Student: A loop aspartate, paired with positive charges from the binder, stands out on this target, a nucleotidyltransferase family protein from Sphaerotilaceae.

The target sequence is: MSPEPLTPENLRPGLVETAEEVRQLLRQGLLLAASQGGRDLCWLDTDFAAWPLSDPELLDALHRWALPHRRLRLLAALDYEAVRRVHPRFVQWRQVHDHVVQARAFEPADLGDRSTPVPQGLVLAPGLLTLKLWTPARASLALRDAREEAMAREWFDAIEQRSADSFASSTLGL

The starting minibinder, 71 residues long, is: SKKILTKEEMKEIIDKAIKVVAEARGEDVEEYRKKLSKFNDQTQALILLNGFIAYGIKYDKDVKLLLENIN

How do they meet?

Tutor: That aspartate is the target's Asp79, which forms salt bridges with binder Arg25 and Lys35. The binder's third helix lies across target loops carrying Thr46, Ala50 and Pro136. All structures and binding effects here are computed rather than measured. Each trial is compared with the baseline, the best design so far.

Student: Is the Phe39Ser and Asn71Gln variant predicted to strengthen or weaken binding?

Tutor: It is predicted to weaken it greatly. Binder Phe39, in a loop, rests against target Ala77, Leu78 and Pro108, while the terminal Asn71 has no lasting contact. The variant has no reliable placement on the target. Replacing a hydrophobic ring with a small polar group is the likelier cause, though the edits are not separated.

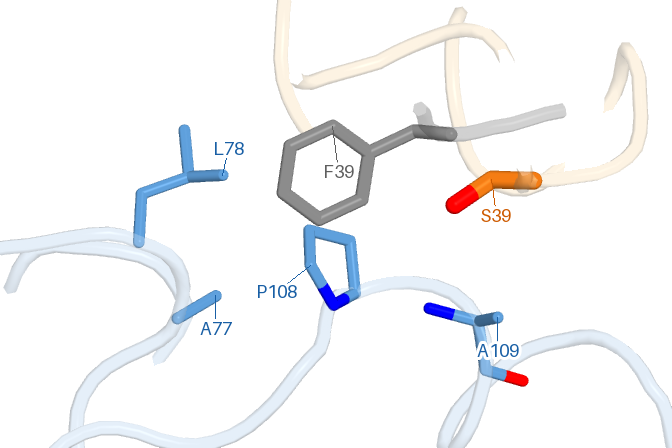
Phe39Ser, with the old side chain in gray, the new one in orange, and target Ala77, Leu78, Pro108 and Ala109 in blue. Only one of the repeated predictions is pictured each time, with dashes for its possible hydrogen bonds; some don't hold up in repeat predictions, and the text doesn't count them.

Student: Is Asp41Leu with Tyr59Leu bad news for binding?

Tutor: No, good news: predicted binding rises, and this becomes the baseline. Neither binder position, 41 in the third helix or 59 in a loop, touches the target steadily before or after. The contacts do not explain the gain, and neither edit can take the credit alone.

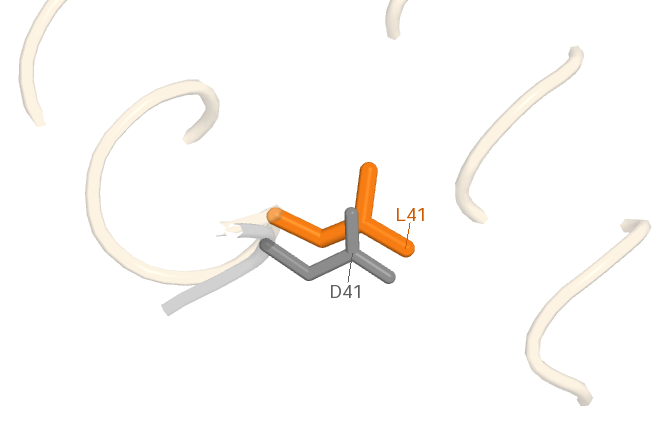
Asp41Leu, with no target residue near enough to draw.

Student: Would you classify Asn50Arg as affinity-enhancing, affinity-reducing or neutral?

Tutor: Strongly affinity-reducing, by prediction. Binder Asn50, in the third helix, sits against target Ala50, and with arginine no dependable complex emerges. A long, charged side chain probably fits poorly where the helix lies so near the target.

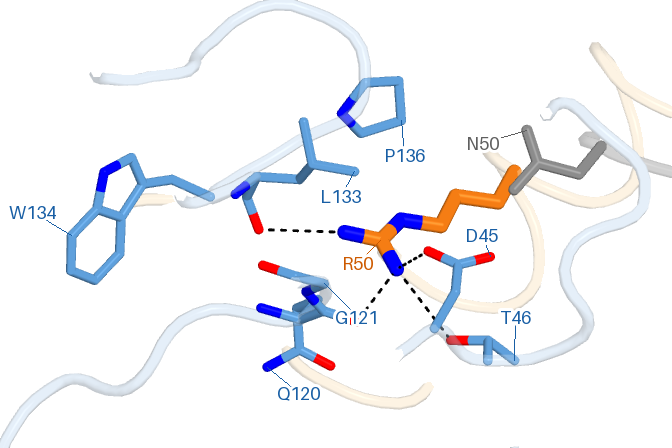
Asn50Arg among target residues including Asp45, Thr46, Gln120 and Pro136.

Student: Should Arg25Ala with Asp60Thr bind worse than the baseline?

Tutor: Yes, it is expected to bind far worse. Binder Arg25, in the first helix, has its salt bridge to target Asp79 and a backbone hydrogen bond to target Arg85. Binder Asp60, in a loop, has no stable contact. The variant's placement is uncertain, plausibly because alanine cannot pair with the aspartate, although Asp60Thr may contribute.

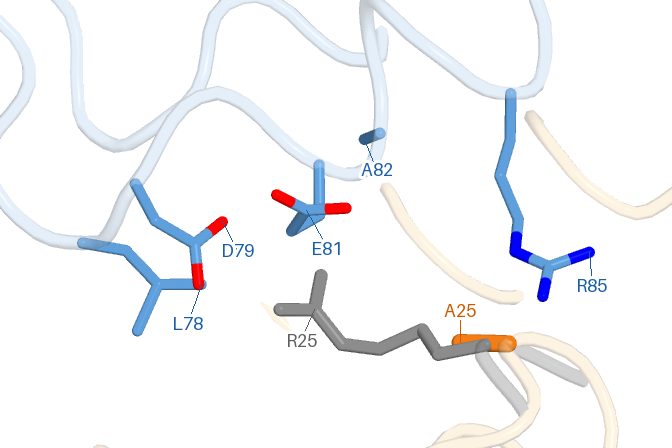
Arg25Ala, overlaid on the baseline pose, with target Leu78, Asp79 and Arg85.

Student: Does Arg25Trp alone strengthen or weaken predicted binding?

Tutor: It weakens it sharply. The arrangement that links binder Arg25 to target Asp79 and Arg85 gives way to no trustworthy pose. Tryptophan is large but uncharged, which suggests that bulk cannot replace the charge pairing.

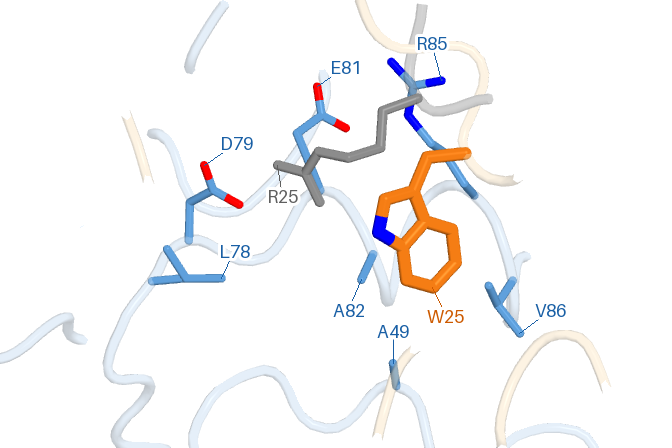
Arg25Trp beside target residues including Asp79, Ala82 and Arg85.

Student: Does Ile47Thr spell trouble?

Tutor: Yes, modelled binding suffers badly. Binder Ile47, in the third helix, leans on target Thr46, and threonine keeps that partner, so the contacts alone do not explain the drop. Threonine is smaller, more polar and less favorable in a helix, any of which could matter.

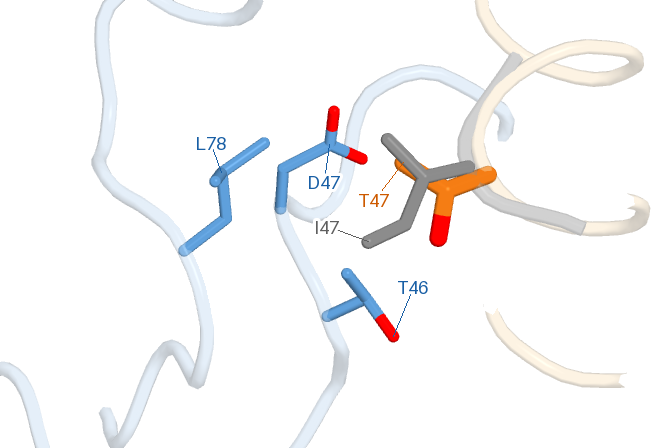
Ile47Thr with target Thr46, Asp47 and Leu78.

Student: How would you classify Leu46Tyr?

Tutor: As strongly affinity-enhancing in the prediction, so it joins the baseline. Binder Leu46, in the third helix, touches target Gln120 and Pro136. Tyrosine keeps these, reaches target Asp45, Thr46 and Thr135, and hydrogen bonds to Asp45. Its ring seems to fill the space better while bringing a hydroxyl to the carboxylate. Binder Thr43 also gains contact with target Gln120, and binder Leu49 and Ile53 regain their starting contacts with target Pro136 and Ala50, respectively.

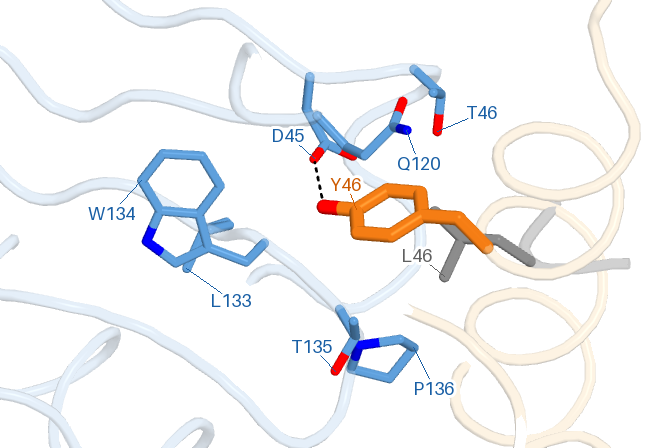
Leu46Tyr among target residues including Asp45, Thr46, Gln120, Thr135 and Pro136.

Student: Should Arg25Gln with Lys38Phe bind worse than this new baseline?

Tutor: Yes, it is predicted to bind worse. Binder Gln25 keeps the backbone hydrogen bond to target Arg85 and rests against it, but lacks the salt bridge to Asp79. Binder position 38, in the second helix, touches target Pro108 either way, and binder Asn50 picks up target Pro136. The missing charge is a reasonable suspect, but Lys38Phe could share the blame.

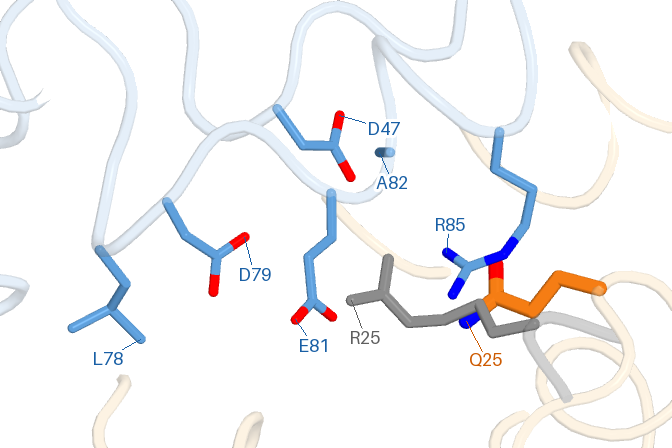
Arg25Gln with target residues including Leu78, Asp79 and Arg85.

Student: Are Asn50Ile and Ile53Trp together predicted to strengthen or weaken binding?

Tutor: To weaken it by a wide margin. Both original residues, on the binder's third helix, lie against target Ala50, and the variant finds no convincing position. The surface may lack room for tryptophan, or may favor a polar group at binder position 50; this trial cannot distinguish the two.

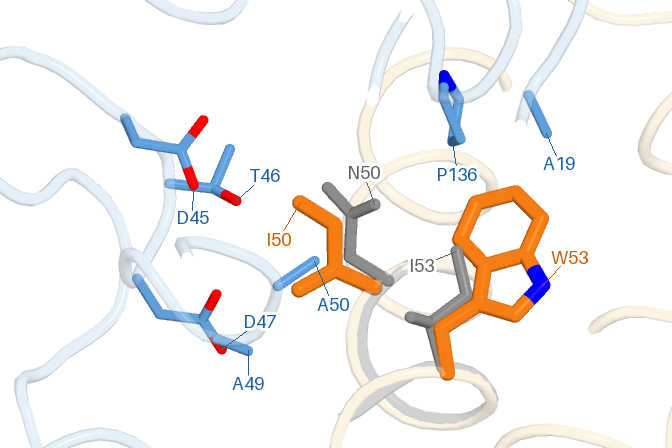
Asn50Ile and Ile53Trp, overlaid on the baseline pose, with target Thr46, Ala49, Ala50 and Pro136.

Student: Is Tyr46Phe bad news?

Tutor: Yes, computed binding suffers. The binder's ring still meets target Thr46, Gln120, Thr135 and Pro136, but it neither touches nor hydrogen bonds to Asp45. Only the hydroxyl is removed, which is good evidence that it supplies part of tyrosine's advantage.

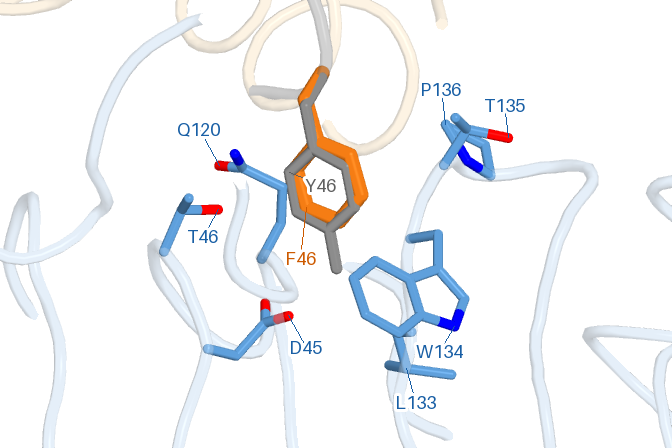
Tyr46Phe with target residues including Asp45, Gln120 and Pro136.

Student: Is Phe39Met with Tyr55Ile enhancing, reducing or neutral?

Tutor: It greatly reduces predicted affinity. Binder Met39 keeps target Leu78 and Pro108 but loses Ala77. In the third helix, Ile55 gives up tyrosine's contact with target Val86. The effects spread: binder Arg25 loses its salt bridge, Leu36 leaves target Leu78, and Lys38 moves from target Pro108 to Leu78. New contacts from binder Gly26 and Glu27 to target Arg85 apparently do not compensate. Either aromatic ring, or both, may help seat the binder.

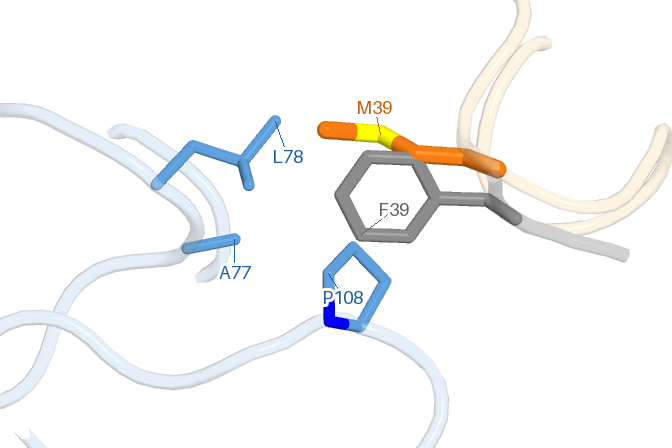
Phe39Met with target Ala77, Leu78 and Pro108.

Student: Should Ile70Leu bind worse than the baseline?

Tutor: No, it is expected to bind about equally, and the baseline stays. Binder Ile70, in the terminal loop, touches target Thr135 and Pro136, whereas leucine reaches only Thr135. This position seems to tolerate a similar hydrophobic side chain.

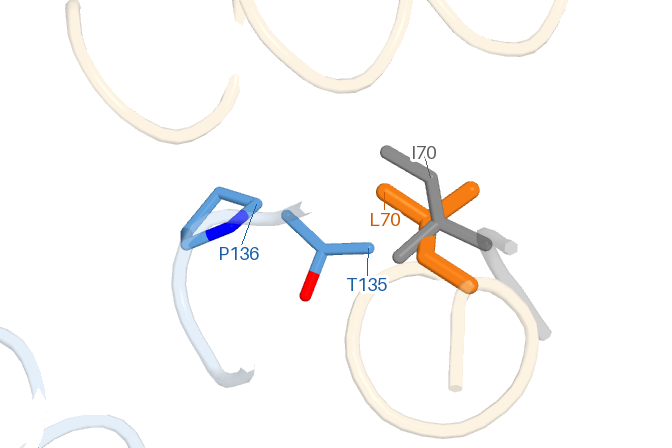
Ile70Leu with target Thr135 and Pro136.

Student: Do Ala24Pro and Ala54Met strengthen or weaken binding?

Tutor: They are predicted to weaken it severely. Binder position 24 only grazes target Arg85 with either residue. At binder position 54, in the third helix, methionine keeps target Ala49 and adds Val86 and His87, so extra contact does not guarantee a better design. Proline lacks the backbone amide hydrogen and may distort the first helix, or methionine may crowd the interface.

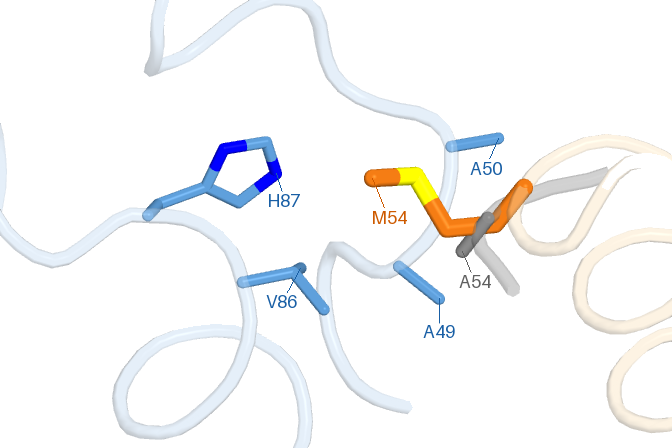
Ala54Met with target Ala49, Ala50, Val86 and His87.

Student: Is Leu36Val bad news for binding?

Tutor: No, the prediction is neutral, and the baseline keeps leucine. Binder Leu36, in the second helix, touches target Leu78. Valine loses that contact, as does neighboring Lys35, while binder Ala24 gains a backbone hydrogen bond to target Arg85. The lost packing appears either dispensable or offset.

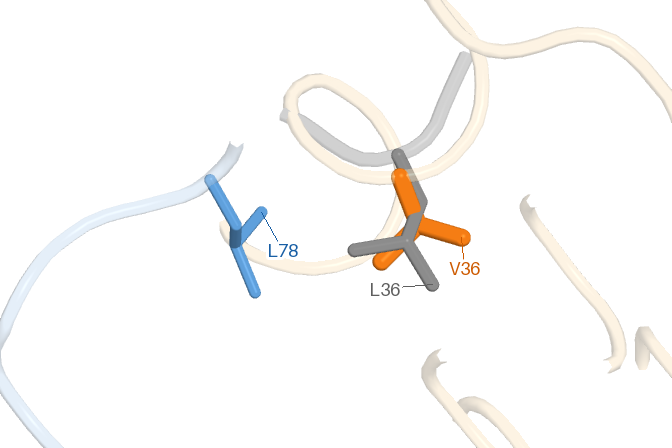
Leu36Val with target Leu78.

Student: Which class fits Glu30Asp with Leu41Asp?

Tutor: Neutral for predicted affinity, so neither is carried forward. Binder positions 30 and 41, in the second and third helices, have no persistent target contact in either form. Restoring Asp41 without evident cost hints that Tyr59Leu matters more in the earlier pair, but the other differences leave that unproven.

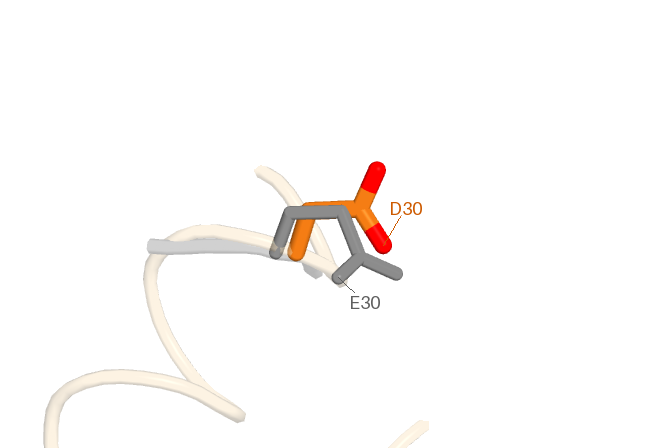
Glu30Asp, with no target residue within drawing distance.

Student: Would Arg25Leu bind worse than the baseline?

Tutor: Yes, far worse in the prediction. Where binder Arg25 engages target Asp79 and Arg85, the leucine variant cannot be placed with confidence. Leucine suits helices well, so the likely problem is again the loss of a long, positive side chain.

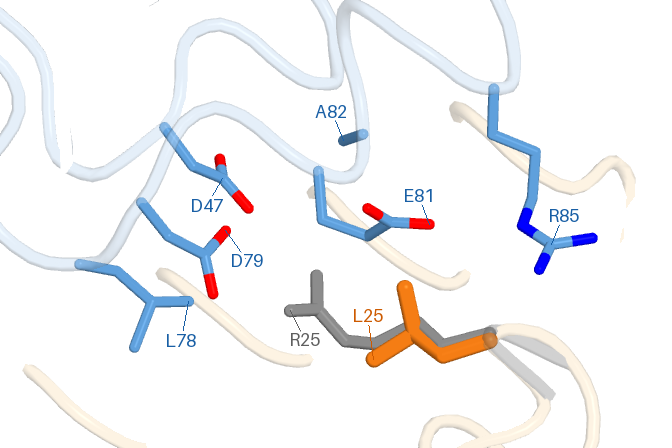
Arg25Leu, overlaid on the baseline pose, with target Leu78, Asp79 and Arg85.

Student: Is Arg25Gln with Asn40Asp predicted to strengthen or weaken binding?

Tutor: To weaken it greatly. Binder Gln25 loses the bridge to target Asp79 and now only brushes Arg85. Binder Asn40, in a loop, skims target Leu111, Gly112 and Asp113, whereas aspartate forms a salt bridge with target Arg114. The binder shifts, and its Thr43 leaves target Gln120. The new charge pair may draw it into a poorer position, though neither edit is tested alone.

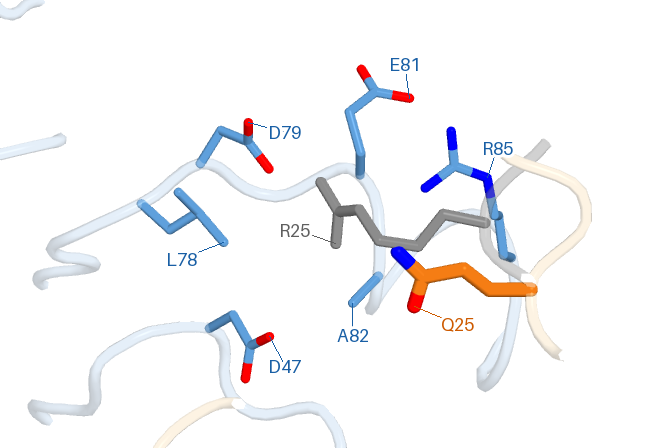
Arg25Gln near target residues including Asp79, Glu81 and Arg85.

Student: Does Leu36Gly hurt?

Tutor: Yes, predicted binding falls steeply, and no clear binding arrangement remains. Losing target Leu78 is unlikely to be the whole reason, since valine loses it too without harm. More probably, flexible glycine destabilizes the binder's second helix or its internal packing.

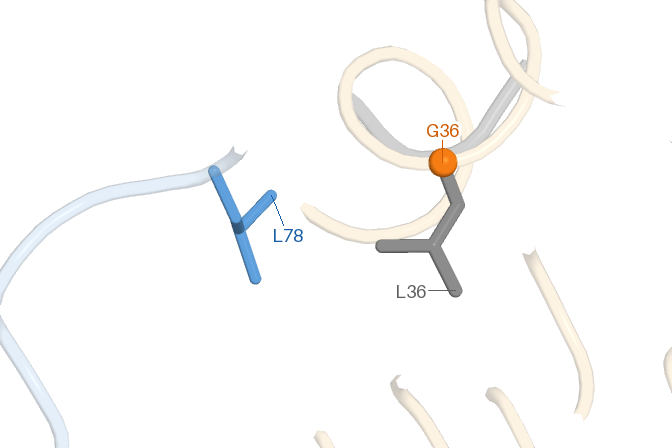
Leu36Gly, overlaid on the baseline pose, with target Leu78.

Student: Which design comes out best overall?

Tutor: The one carrying Asp41Leu, Leu46Tyr and Tyr59Leu. It is predicted to bind far better than the start, with a confidently modelled interface.

Its sequence is: SKKILTKEEMKEIIDKAIKVVAEARGEDVEEYRKKLSKFNLQTQAYILLNGFIAYGIKLDKDVKLLLENIN

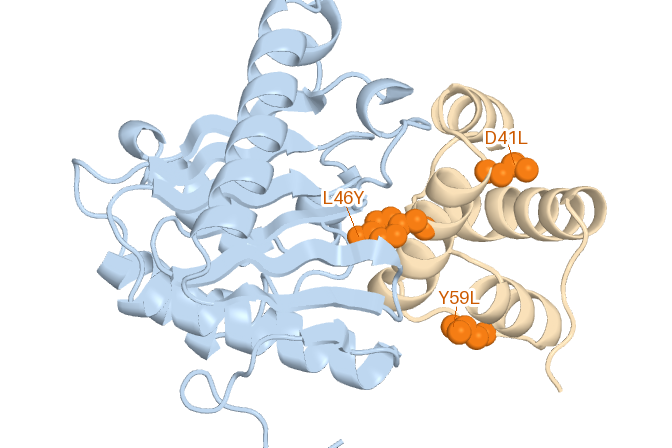
The whole final complex, with the target in pale blue, the binder in pale orange, and the Asp41Leu, Leu46Tyr and Tyr59Leu side chains as orange spheres.

Student: What does this target want from a binder?

Tutor: The predictions favor tyrosine at binder position 46, with its ring against target Gln120 and Pro136 and its hydroxyl at Asp45. They favor arginine at binder position 25 to pair with target Asp79, since every variant replacing it fares worse. Along the third helix, they prefer binder Ile47 against target Thr46 and compact Asn50 against target Ala50. Paired edits suggest, less firmly, keeping the binder's aromatic Phe39 by target Leu78 and Pro108, and its Tyr55 by target Val86.

Conservative hydrophobic edits appear tolerated at binder positions 36 and 70. The predictions argue against glycine at 36 and arginine at 50 and, more tentatively, against proline at 24 or added bulk at 53 and 54, where the binder faces the target's small alanines.